# Tuning a minibinder against neurotrophin-4

The target is neurotrophin-4 from Clupeocephala: RHTLSRHKRQLEHVGPERSVCESISRWVMDRRTAIDSHWHNVTVLNKFPTKKGMLAQYFYETKCRGPDHRGARVEHGVAGAGCLGVDKKHWVSECQTKQSFVRAFTSDNVRGTGWRWIRIDSSCVCVLYSRNHKRRGTR

The starting minibinder: MKKYKMSAKEVAEALESFIQQHLQFLAVNAKNMSSKEWKKTKKYYKNYLKILLEEFVDQVKEELKEKKKEKKQ

Modelled complex:
């Protein structure tokens, strides 16, 4: 018996999965600078020392895809645009890149070399705002 | 290379951050990842964790020894 089988039956009455915001992700291996948790601009070092040698730092970063200006149409589901599949009667929506903190080996001309929390792009989320509570039919 | 020595706390934080990033990667991308991409990611993840875990254990040992010496005084 599989829990997935029961979950699958629950989903049989809906259409296929769709993303409401398009994201892009990449492993960043050449980051040179970042903003730390105290809003200082720091230098990100390519490698850090361990007893077994130097380890490279890689960061997995995810952000909303930017609009494609080659397309003829206003794009939805991309950075700063409305989310796909949202009921526009009741909601204003926007796809937003969110940041998170990761630990990075860094240097700062004033504060020296050390591990700091730095901000990286980590997700693209749909943010909803409820429309005004005023009565329908008023313009 | 040998001038900066991580404390046990610093190694633990590096481990947490690395694991966090991989969990985020998998949550977003696992079903879309090619066989090649997964193999490369797995190899990198295993090696990185092995080295940092060994570093963590070593640093915990060193700090416990320091604590013992301080108490003896």
């Amino acid at each position: 018996r599989h829990t997935l089988s029961r979950h699958k039956r629950q989903l049989e009455h809906v259409g296929p999965e769709r993303s409401v915001c398009e994201s892009i992700s990449r492993w960043v291996m050449d980051r040179r600078t970042a903003i730390d948790s105290h809003w200082h601009n720091v230098t990100v070092l390519n490698k850090f020392p361990t007893k077994k040698g130097m380890l490279a730092q890689y960061f997995y970063e995810t952000k909303c895809r930017g609009p494609d200006h080659r397309g003829a149409r206003v794009e939805h589901g991309v950075a700063g645009a409305g989310c796909l599949g949202v009921d526009k009667k009741h909601w204003v929506s926007e796809c937003q890149t969110k940041q998170s903190f990761v630990r990075a080996f860094t240097s700062d001309n004033v504060r020296g070399t050390g591990w700091r929390w730095i901000r990286i792009d980590s997700s693209c989320v749909c943010v909803l705002y409820s429309r005004n509570h005023k009565r329908r039919g008023t313009r | 290379m040998k001038k900066y020595k991580m404390s046990a706390k610093e190694v633990a934080e590096a481990l947490e951050s690395f694991i966090q990033q991989h969990l985020q990667f998998l949550a977003v991308n696992a079903k879309n990842m090619s066989s090649k991409e997964w193999k490369k990611t797995k190899k990198y993840y295993k090696n990185y964790l092995k080295i940092l875990l060994e570093e963590f254990v070593d640093q915990v040992k060193e700090e416990l020894k320091e604590k013992k010496k301080e108490k003896k005084q």

Every structure and outcome here reflects how a prediction model sees the interface, and none comes from the lab.

## 1. Q59Y

Binder Q59, in helix 2, only grazes K51 on a target loop. Under Q59Y, predicted affinity for the target drops sharply.

The model can no longer place the binder with confidence. An aromatic ring may be awkward beside this lysine, but so faint an original contact hardly explains so large a loss. The starting design remains the template.

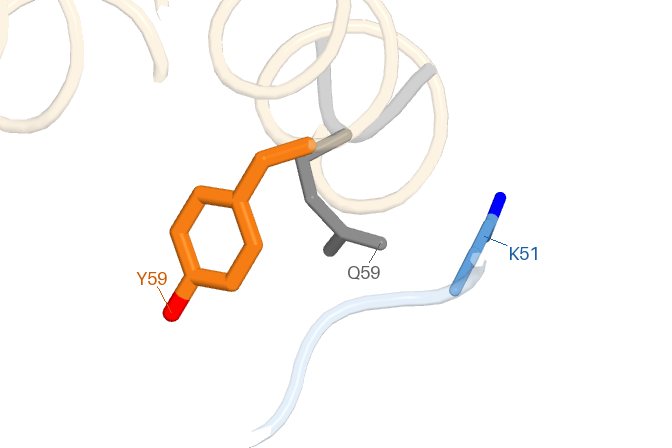
Q59Y laid onto the earlier pose near target K51, with the old side chain in gray, the new one in orange and the target in blue. Each close-up shows one of several predicted models, with close polar atoms joined by dashes; the discussion ignores those that don't recur across predictions.

## 2. Q24K

Binder Q24 sits in helix 1 and makes no lasting contact with the target. The Q24K mutant's affinity is estimated to be higher than the template's.

The new lysine lies against target Y60. Elsewhere, binder A14 picks up target F48, while binder Y4 lets go of target W115 and binder Q21 of target V102. Lysine's long hydrocarbon stem suits an aromatic neighbor, which probably turns an idle position into a useful one. Q24K joins the template.

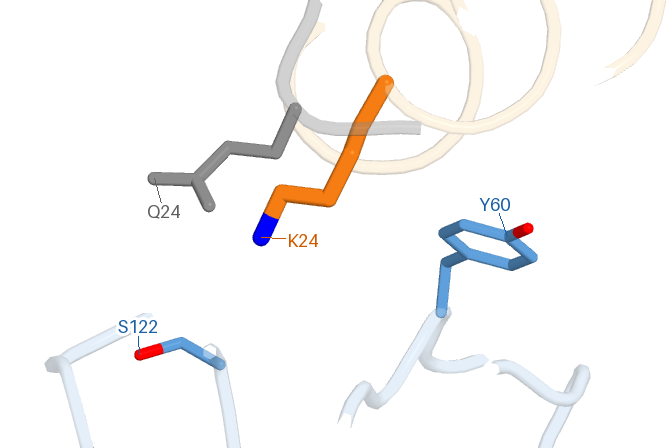
Q24K with target Y60 and S122.

## 3. Q20V+D58E

In the binder, Q20 of helix 1 brushes target F101 and V102, and D58 of helix 2 forms a salt bridge with target K51. Relative to the template, Q20V+D58E makes the modelled interaction weaker.

E58 keeps the salt bridge, but V20 has no regular partner. Binder Q21 regains target V102, and binder A14 loses target F48. Valine's shorter reach and poorer fit to a helix may matter, though the extra flexibility of glutamate could also contribute. Neither swap is kept.

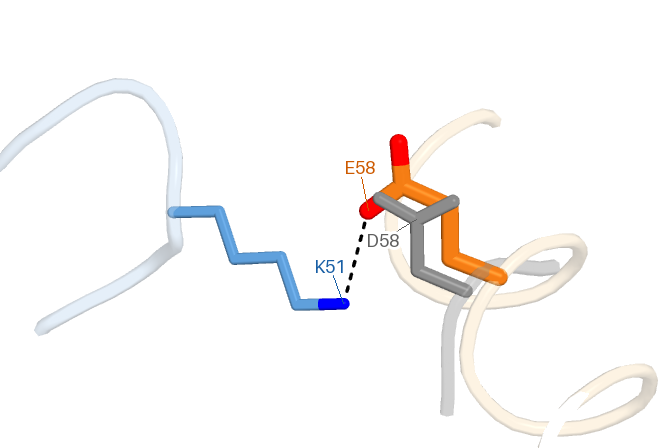
D58E beside target K51.

## 4. M1L

Binder M1 begins the N-terminal loop and, in the current template, has no persistent hold on the target. Predicted engagement of the target wanes with M1L.

Leucine finds no stable partner either, so the contacts offer no explanation. The template keeps its methionine.

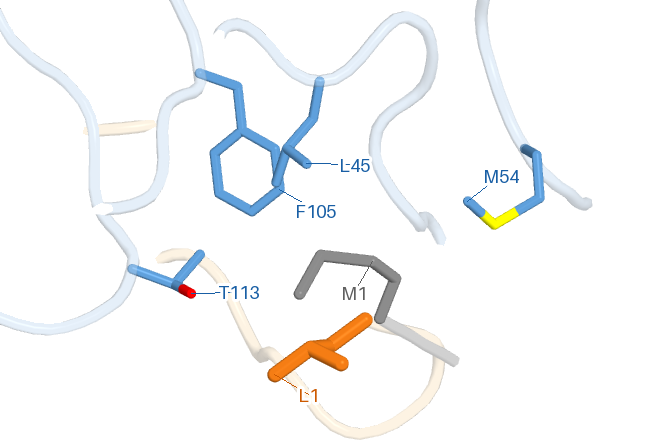
M1L with target L45, M54, F105 and T113.

## 5. K2F

Next along the same binder loop, K2 also stays clear of the target. My guess, from the prediction, is that K2F weakens binding a great deal.

F2 is just as detached, and the contacts leave the result unexplained. Trading an exposed charge for a greasy ring with nowhere to bury itself might unsettle the loop. The swap is dropped.

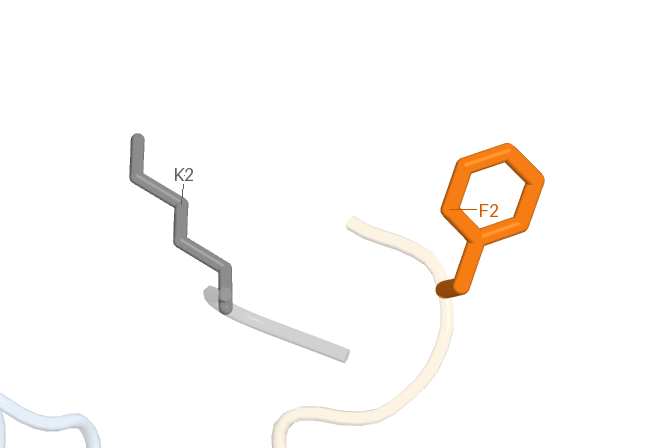
K2F with the old binder laid onto the new pose and no target residue near enough to draw.

## 6. V28L+N29L+L52E+D58F

In binder helix 1, V28 skims target Y60 and N29 hydrogen-bonds to it. In helix 2, L52 rests against target F48 and L55, and D58 pairs with target K51. Next to the template, this mutant is expected to bind far worse.

No reliable pose emerges. L29 cannot make a side-chain hydrogen bond, F58 cannot form a salt bridge, and E52 brings a charge to a hydrophobic patch. Any of these could be costly, and the template stays as it is.

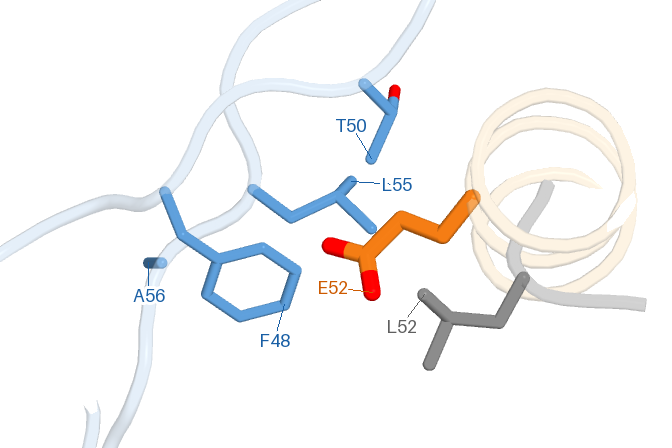
L52E laid onto the earlier pose, with target F48, T50, L55 and A56.

## 7. A14G+F25Y

Both positions lie in binder helix 1, with A14 tucked against target F48 and W115, and F25 against target W27 and Y60. Under A14G+F25Y, computed affinity falls steeply.

The binder's placement becomes uncertain. Glycine removes a methyl group from between aromatic rings and tends to loosen helices, while tyrosine adds a hydroxyl that needs room. This mutant alone cannot separate those effects, and it is set aside.

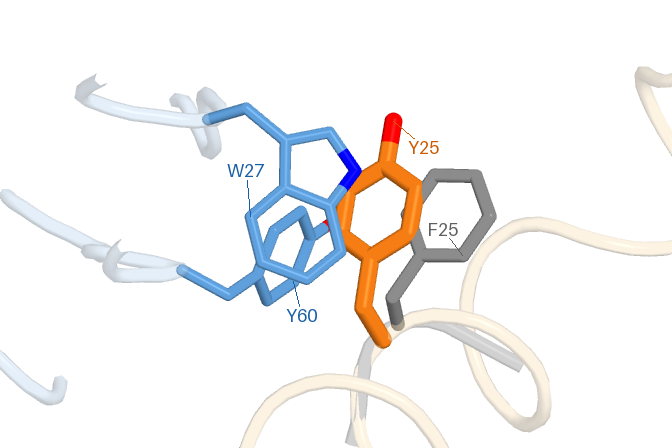
F25Y laid onto the earlier pose, with target W27 and Y60.

## 8. E10Q+Q21T

In binder helix 1, E10 leans on target W115. Q21 touches target W27 and F59 and hydrogen-bonds to the backbone of target Y60. The affinity of E10Q+Q21T is estimated to be far below the template's.

The model settles on no trustworthy arrangement. Threonine is probably too short to reach the backbone as glutamine does, although losing the charge at binder position 10 may hurt too. Both swaps are discarded.

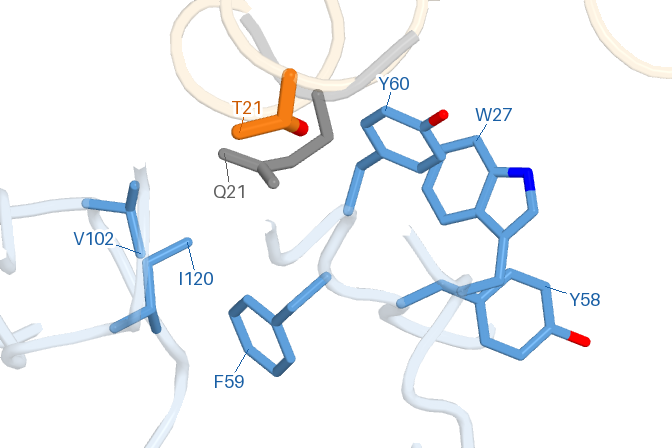
Q21T laid onto the earlier pose, among target W27, Y58, F59, Y60, V102 and I120.

## 9. E16A+F25Y

Binder E16, in helix 1, makes glancing contact with target R103 and W117, while binder F25 sits against target W27 and Y60. Relative to the template, E16A+F25Y makes the predicted interaction stronger.

A16 is out of regular contact, and Y25 keeps the phenylalanine's aromatic partners. Nearby, binder K24 gains hydrogen bonds to target T62 and the backbone of target S122. Alanine may steady the helix, or tyrosine may subtly adjust its seating. Both enter the template. Since tyrosine is tolerated here, A14G becomes the likelier cause of the loss in mutant 7.

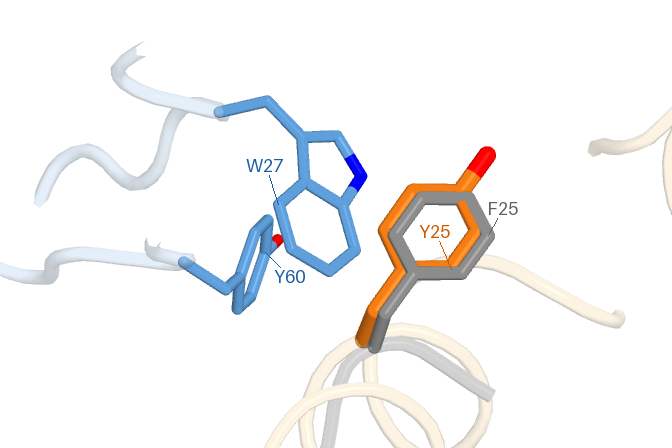
F25Y against target W27 and Y60.

## 10. M6V

From the binder's N-terminal loop, M6 reaches target F48 and W115. In the model, engagement of the target declines with M6V.

Valine only brushes W115. Binder E13 gains target W117, and binder H22 and Y44 gain target Y58, but binder I51 and E55 lose packing against target K52 and K51, respectively. Short, branched valine seems to surrender methionine's contacts without supplying a good substitute. The template is unchanged.

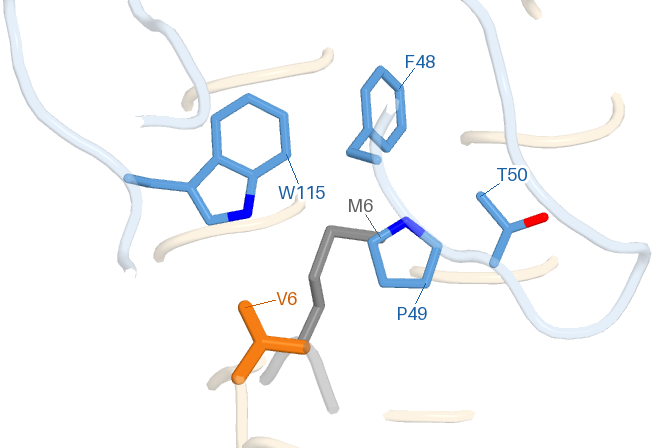
M6V with target F48, P49, T50 and W115.

## 11. E10Y

Binder E10 lies along target W115 near the start of helix 1. Going by the model, my guess is that E10Y greatly weakens binding.

The complex loses its well-defined pose. Tyrosine beside tryptophan sounds attractive, but the ring may not fit, or the negative charge may be useful near the target's arginines. The charge explanation would also fit mutant 8. E10 stays.

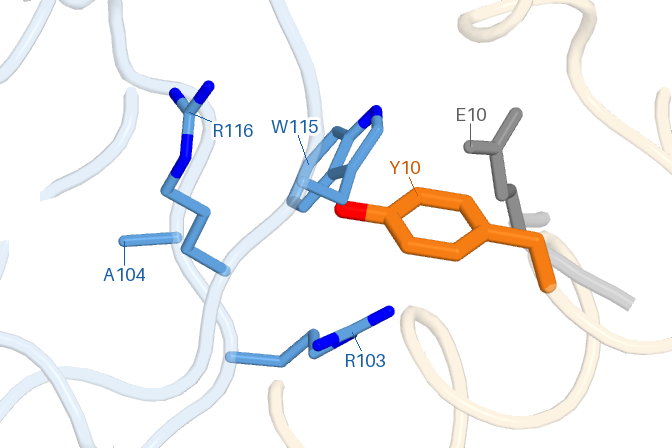
E10Y laid onto the earlier pose, with target R103, A104, W115 and R116.

## 12. H22Y+E54I+E55L+D58E

Binder H22, in helix 1, contacts target W27. In helix 2, E54 and D58 form salt bridges with target K52 and K51, respectively, while E55 sits against target T50 and K51 and hydrogen-bonds to the latter's backbone. Next to the template, this mutant is predicted to bind worse.

I54 and L55 disengage, Y22 only skims W27, and E58 keeps its salt bridge while resting against K51. Binder Y44 gains target Y58, but binder Q21, I51 and L52 each lose some packing. Removing acids opposite a lysine-rich loop is a plausible cause, though the swaps are not separated. None is kept.

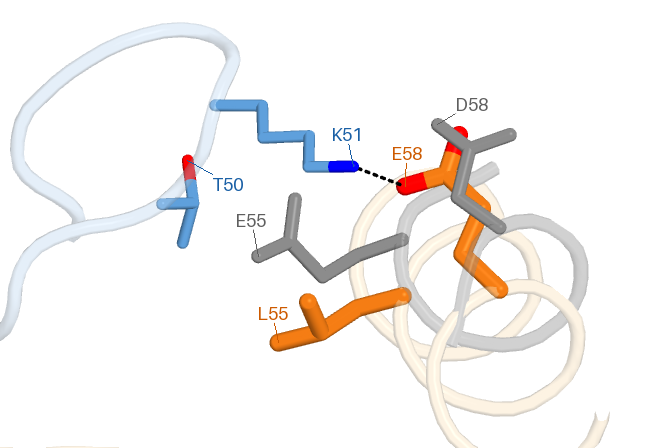
E55L and D58E with target T50 and K51.

## 13. M6S

Binder M6 still stretches from its loop to target F48 and W115. Under M6S, predicted affinity goes up.

Serine gives up that packing and hydrogen-bonds to W115. Binder E13 gains target W117 and binder E55 loses its packing against target K51, but those shifts also occurred with M6V. The hydrogen bond, which valine's side chain cannot make, is therefore the more convincing explanation. M6S joins the template.

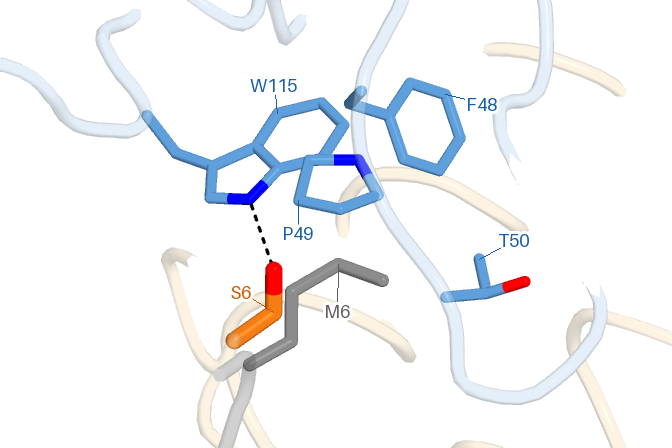
M6S with target F48, P49, T50 and W115.

## 14. V28I+Y44N+L52F+E55D

Binder V28, in helix 1, now has no consistent target contact. In helix 2, Y44 grazes target Y58, L52 meets target F48 and L55, and E55 touches target T50 and hydrogen-bonds to the backbone of target K51. This mutant's affinity is estimated to be higher than the template's.

I28 lightly touches target S25, Y60 and T62, and N44 hydrogen-bonds to Y58. F52 lies against F48 but loses L55, while D55 preserves the glutamate's contacts and adds packing against K51. Binder H22 and Y48 also close in on target Y58, and binder Y4 gains target P49, though binder I51 loses target K52.

A snugger fit around Y58 and a ring facing F48 could both help, but no single swap can take the credit. All four pass into the template.

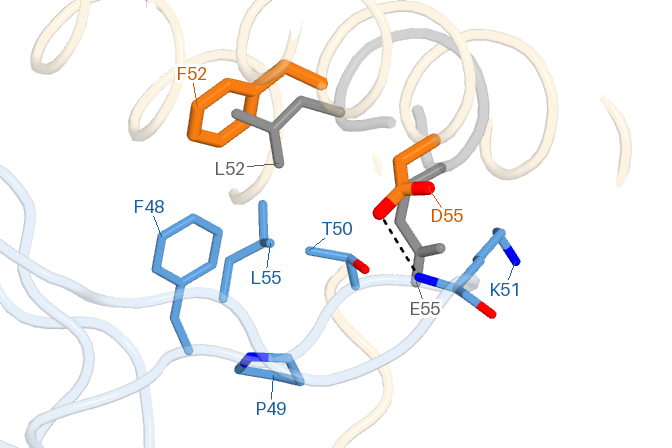
E55D and L52F with target F48, P49, T50, K51 and L55.

## 15. I28Q+D58W

Binder I28 makes light contact with target S25, Y60 and T62, and binder D58 rests against target K51. Relative to the template, I28Q+D58W makes the computed interaction much weaker.

The model is unsure where the binder belongs. Tryptophan puts a bulky, neutral ring where an acid complemented a lysine, echoing D58F in mutant 6. The more polar residue at binder position 28 may share the blame. The pair is dropped.

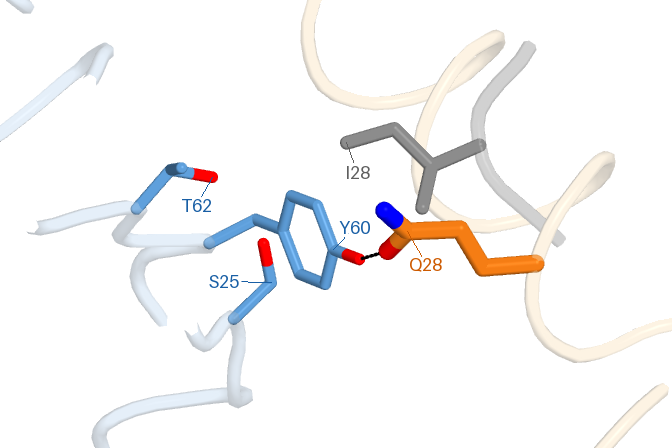
I28Q with target S25, Y60 and T62.

## 16. S17E+Q21I

These helix 1 residues both hydrogen-bond to the target's backbone: binder S17 at R103, and binder Q21 at Y60. S17 also lies against R103, and Q21 against target F59 and V102. Predicted engagement fades dramatically with S17E+Q21I.

There is no dependable pose to inspect. Isoleucine cannot reproduce glutamine's hydrogen bond, and glutamate may be too long for serine's place, however appealing an acid near an arginine looks. The template keeps S17 and Q21.

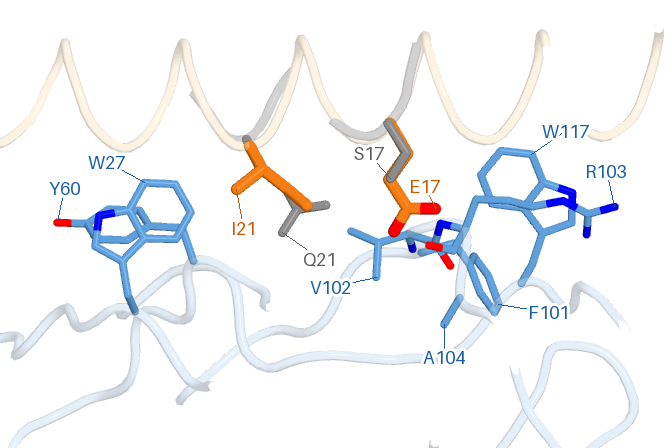
Q21I and S17E laid onto the earlier pose, with target W27, Y60, F101, V102, R103, A104 and W117.

## 17. F18I+Q21F+N29I+D58W

In binder helix 1, F18 meets target Y58, while Q21 and N29 hydrogen-bond to target Y60, with Q21 also touching target F59 and V102. Binder D58 sits by target K51. My reading of the prediction is that this combination weakens binding severely.

The binder cannot be positioned with any certainty. Three polar side chains become hydrophobic at once, probably leaving polar target groups without their partners, and position 18 loses its ring. The individual costs are unknown, and nothing carries forward.

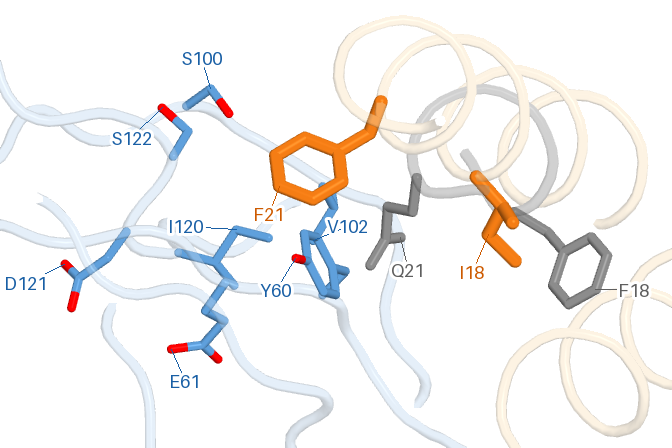
Q21F and F18I with target Y60, E61, S100, V102, I120, D121 and S122.

## 18. F18V

This time binder F18, the helix 1 ring against target Y58, changes alone. Next to the template, F18V is expected to bind worse.

Valine falls out of contact. Binder H22 and N44 also lose their hold on Y58, and binder Y48 slips off target L55. The phenylalanine apparently supports a cluster of interactions beyond its own, and it stays in the template.

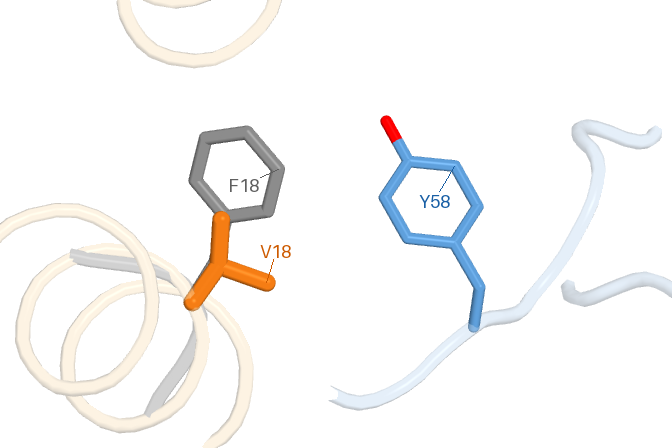
F18V beside target Y58.

## 19. Y25I+N44E

Binder Y25, in helix 1, lies against target W27 and Y60, and binder N44, in helix 2, hydrogen-bonds to target Y58. Under Y25I+N44E, modelled affinity goes down a long way.

I25 keeps Y60 but loses W27, and E44 has no stable partner. Binder K24 also parts from target Y60 and T62, and a new salt bridge from binder E62 to target K51 does not appear to compensate. Isoleucine probably cannot span the aromatic surface as a ring does, though the lost bond to Y58 may matter as well. Neither swap is kept.

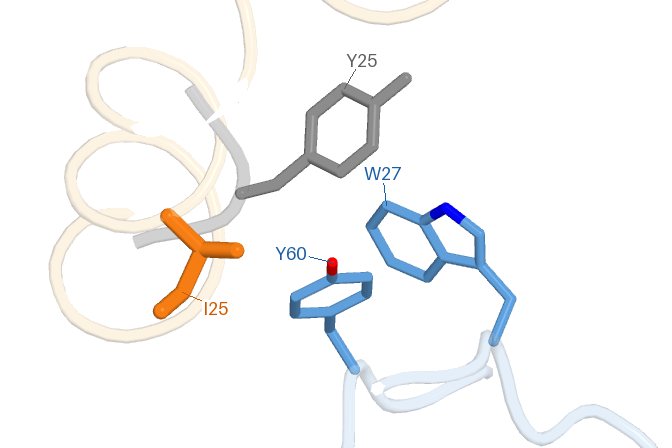
Y25I with target W27 and Y60.

## What this target wants

The best design is mutant 14, which carries M6S+E16A+Q24K+F25Y+V28I+Y44N+L52F+E55D relative to the start. It is predicted to bind far better than the starting design, with a confidently modelled interface.

Its sequence: MKKYKSSAKEVAEALASFIQQHLKYLAINAKNMSSKEWKKTKKNYKNYLKIFLEDFVDQVKEELKEKKKEKKQ

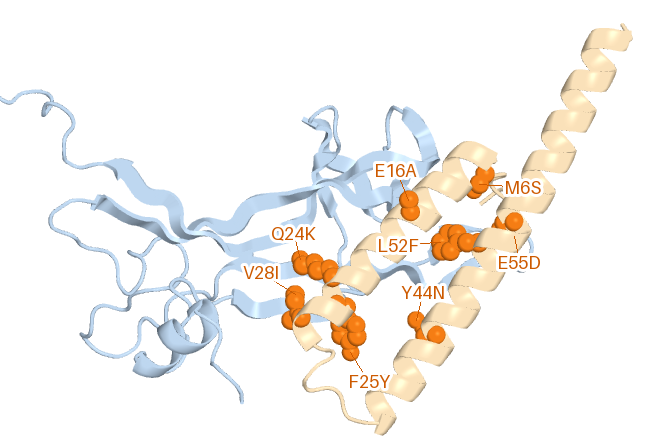
The final complex, with the target in pale blue, the binder in pale orange and the side chains that differ from the start as orange spheres.

The predictions favor rings against the target's exposed aromatics. Binder F18 meets target Y58, binder Y25 spans target W27 and Y60, and binder Y48 and F52 cover target F48. Binder H22 adds contact with target W27 and Y58. Around target W115, the preferred set is binder Y4, a hydrogen-bonding S6, an acidic E10 and a compact A14.

They also favor polar side chains of the right length among those rings. Binder S17 and Q21 reach the target's backbone, while binder N29 and N44 bond to target Y60 and Y58. Binder K24 offers both a stem to lay against target Y60 and a tip for target T62 and S122. Acids suit the basic spots, with binder E13 at target R103, and binder E54, D55 and D58 along the target's K51 and K52 loop. Many of these positions changed only in combination, and some never changed, so their individual importance is less certain.

The predictions argue against replacing Q21, stripping acids from helix 2, or trading the rings at binder positions 18 and 25 for branched side chains. Extra hydrophobic bulk is no shortcut, either: every mutant with a new aromatic residue at binder position 2, 10, 21, 58 or 59 is predicted to bind far worse.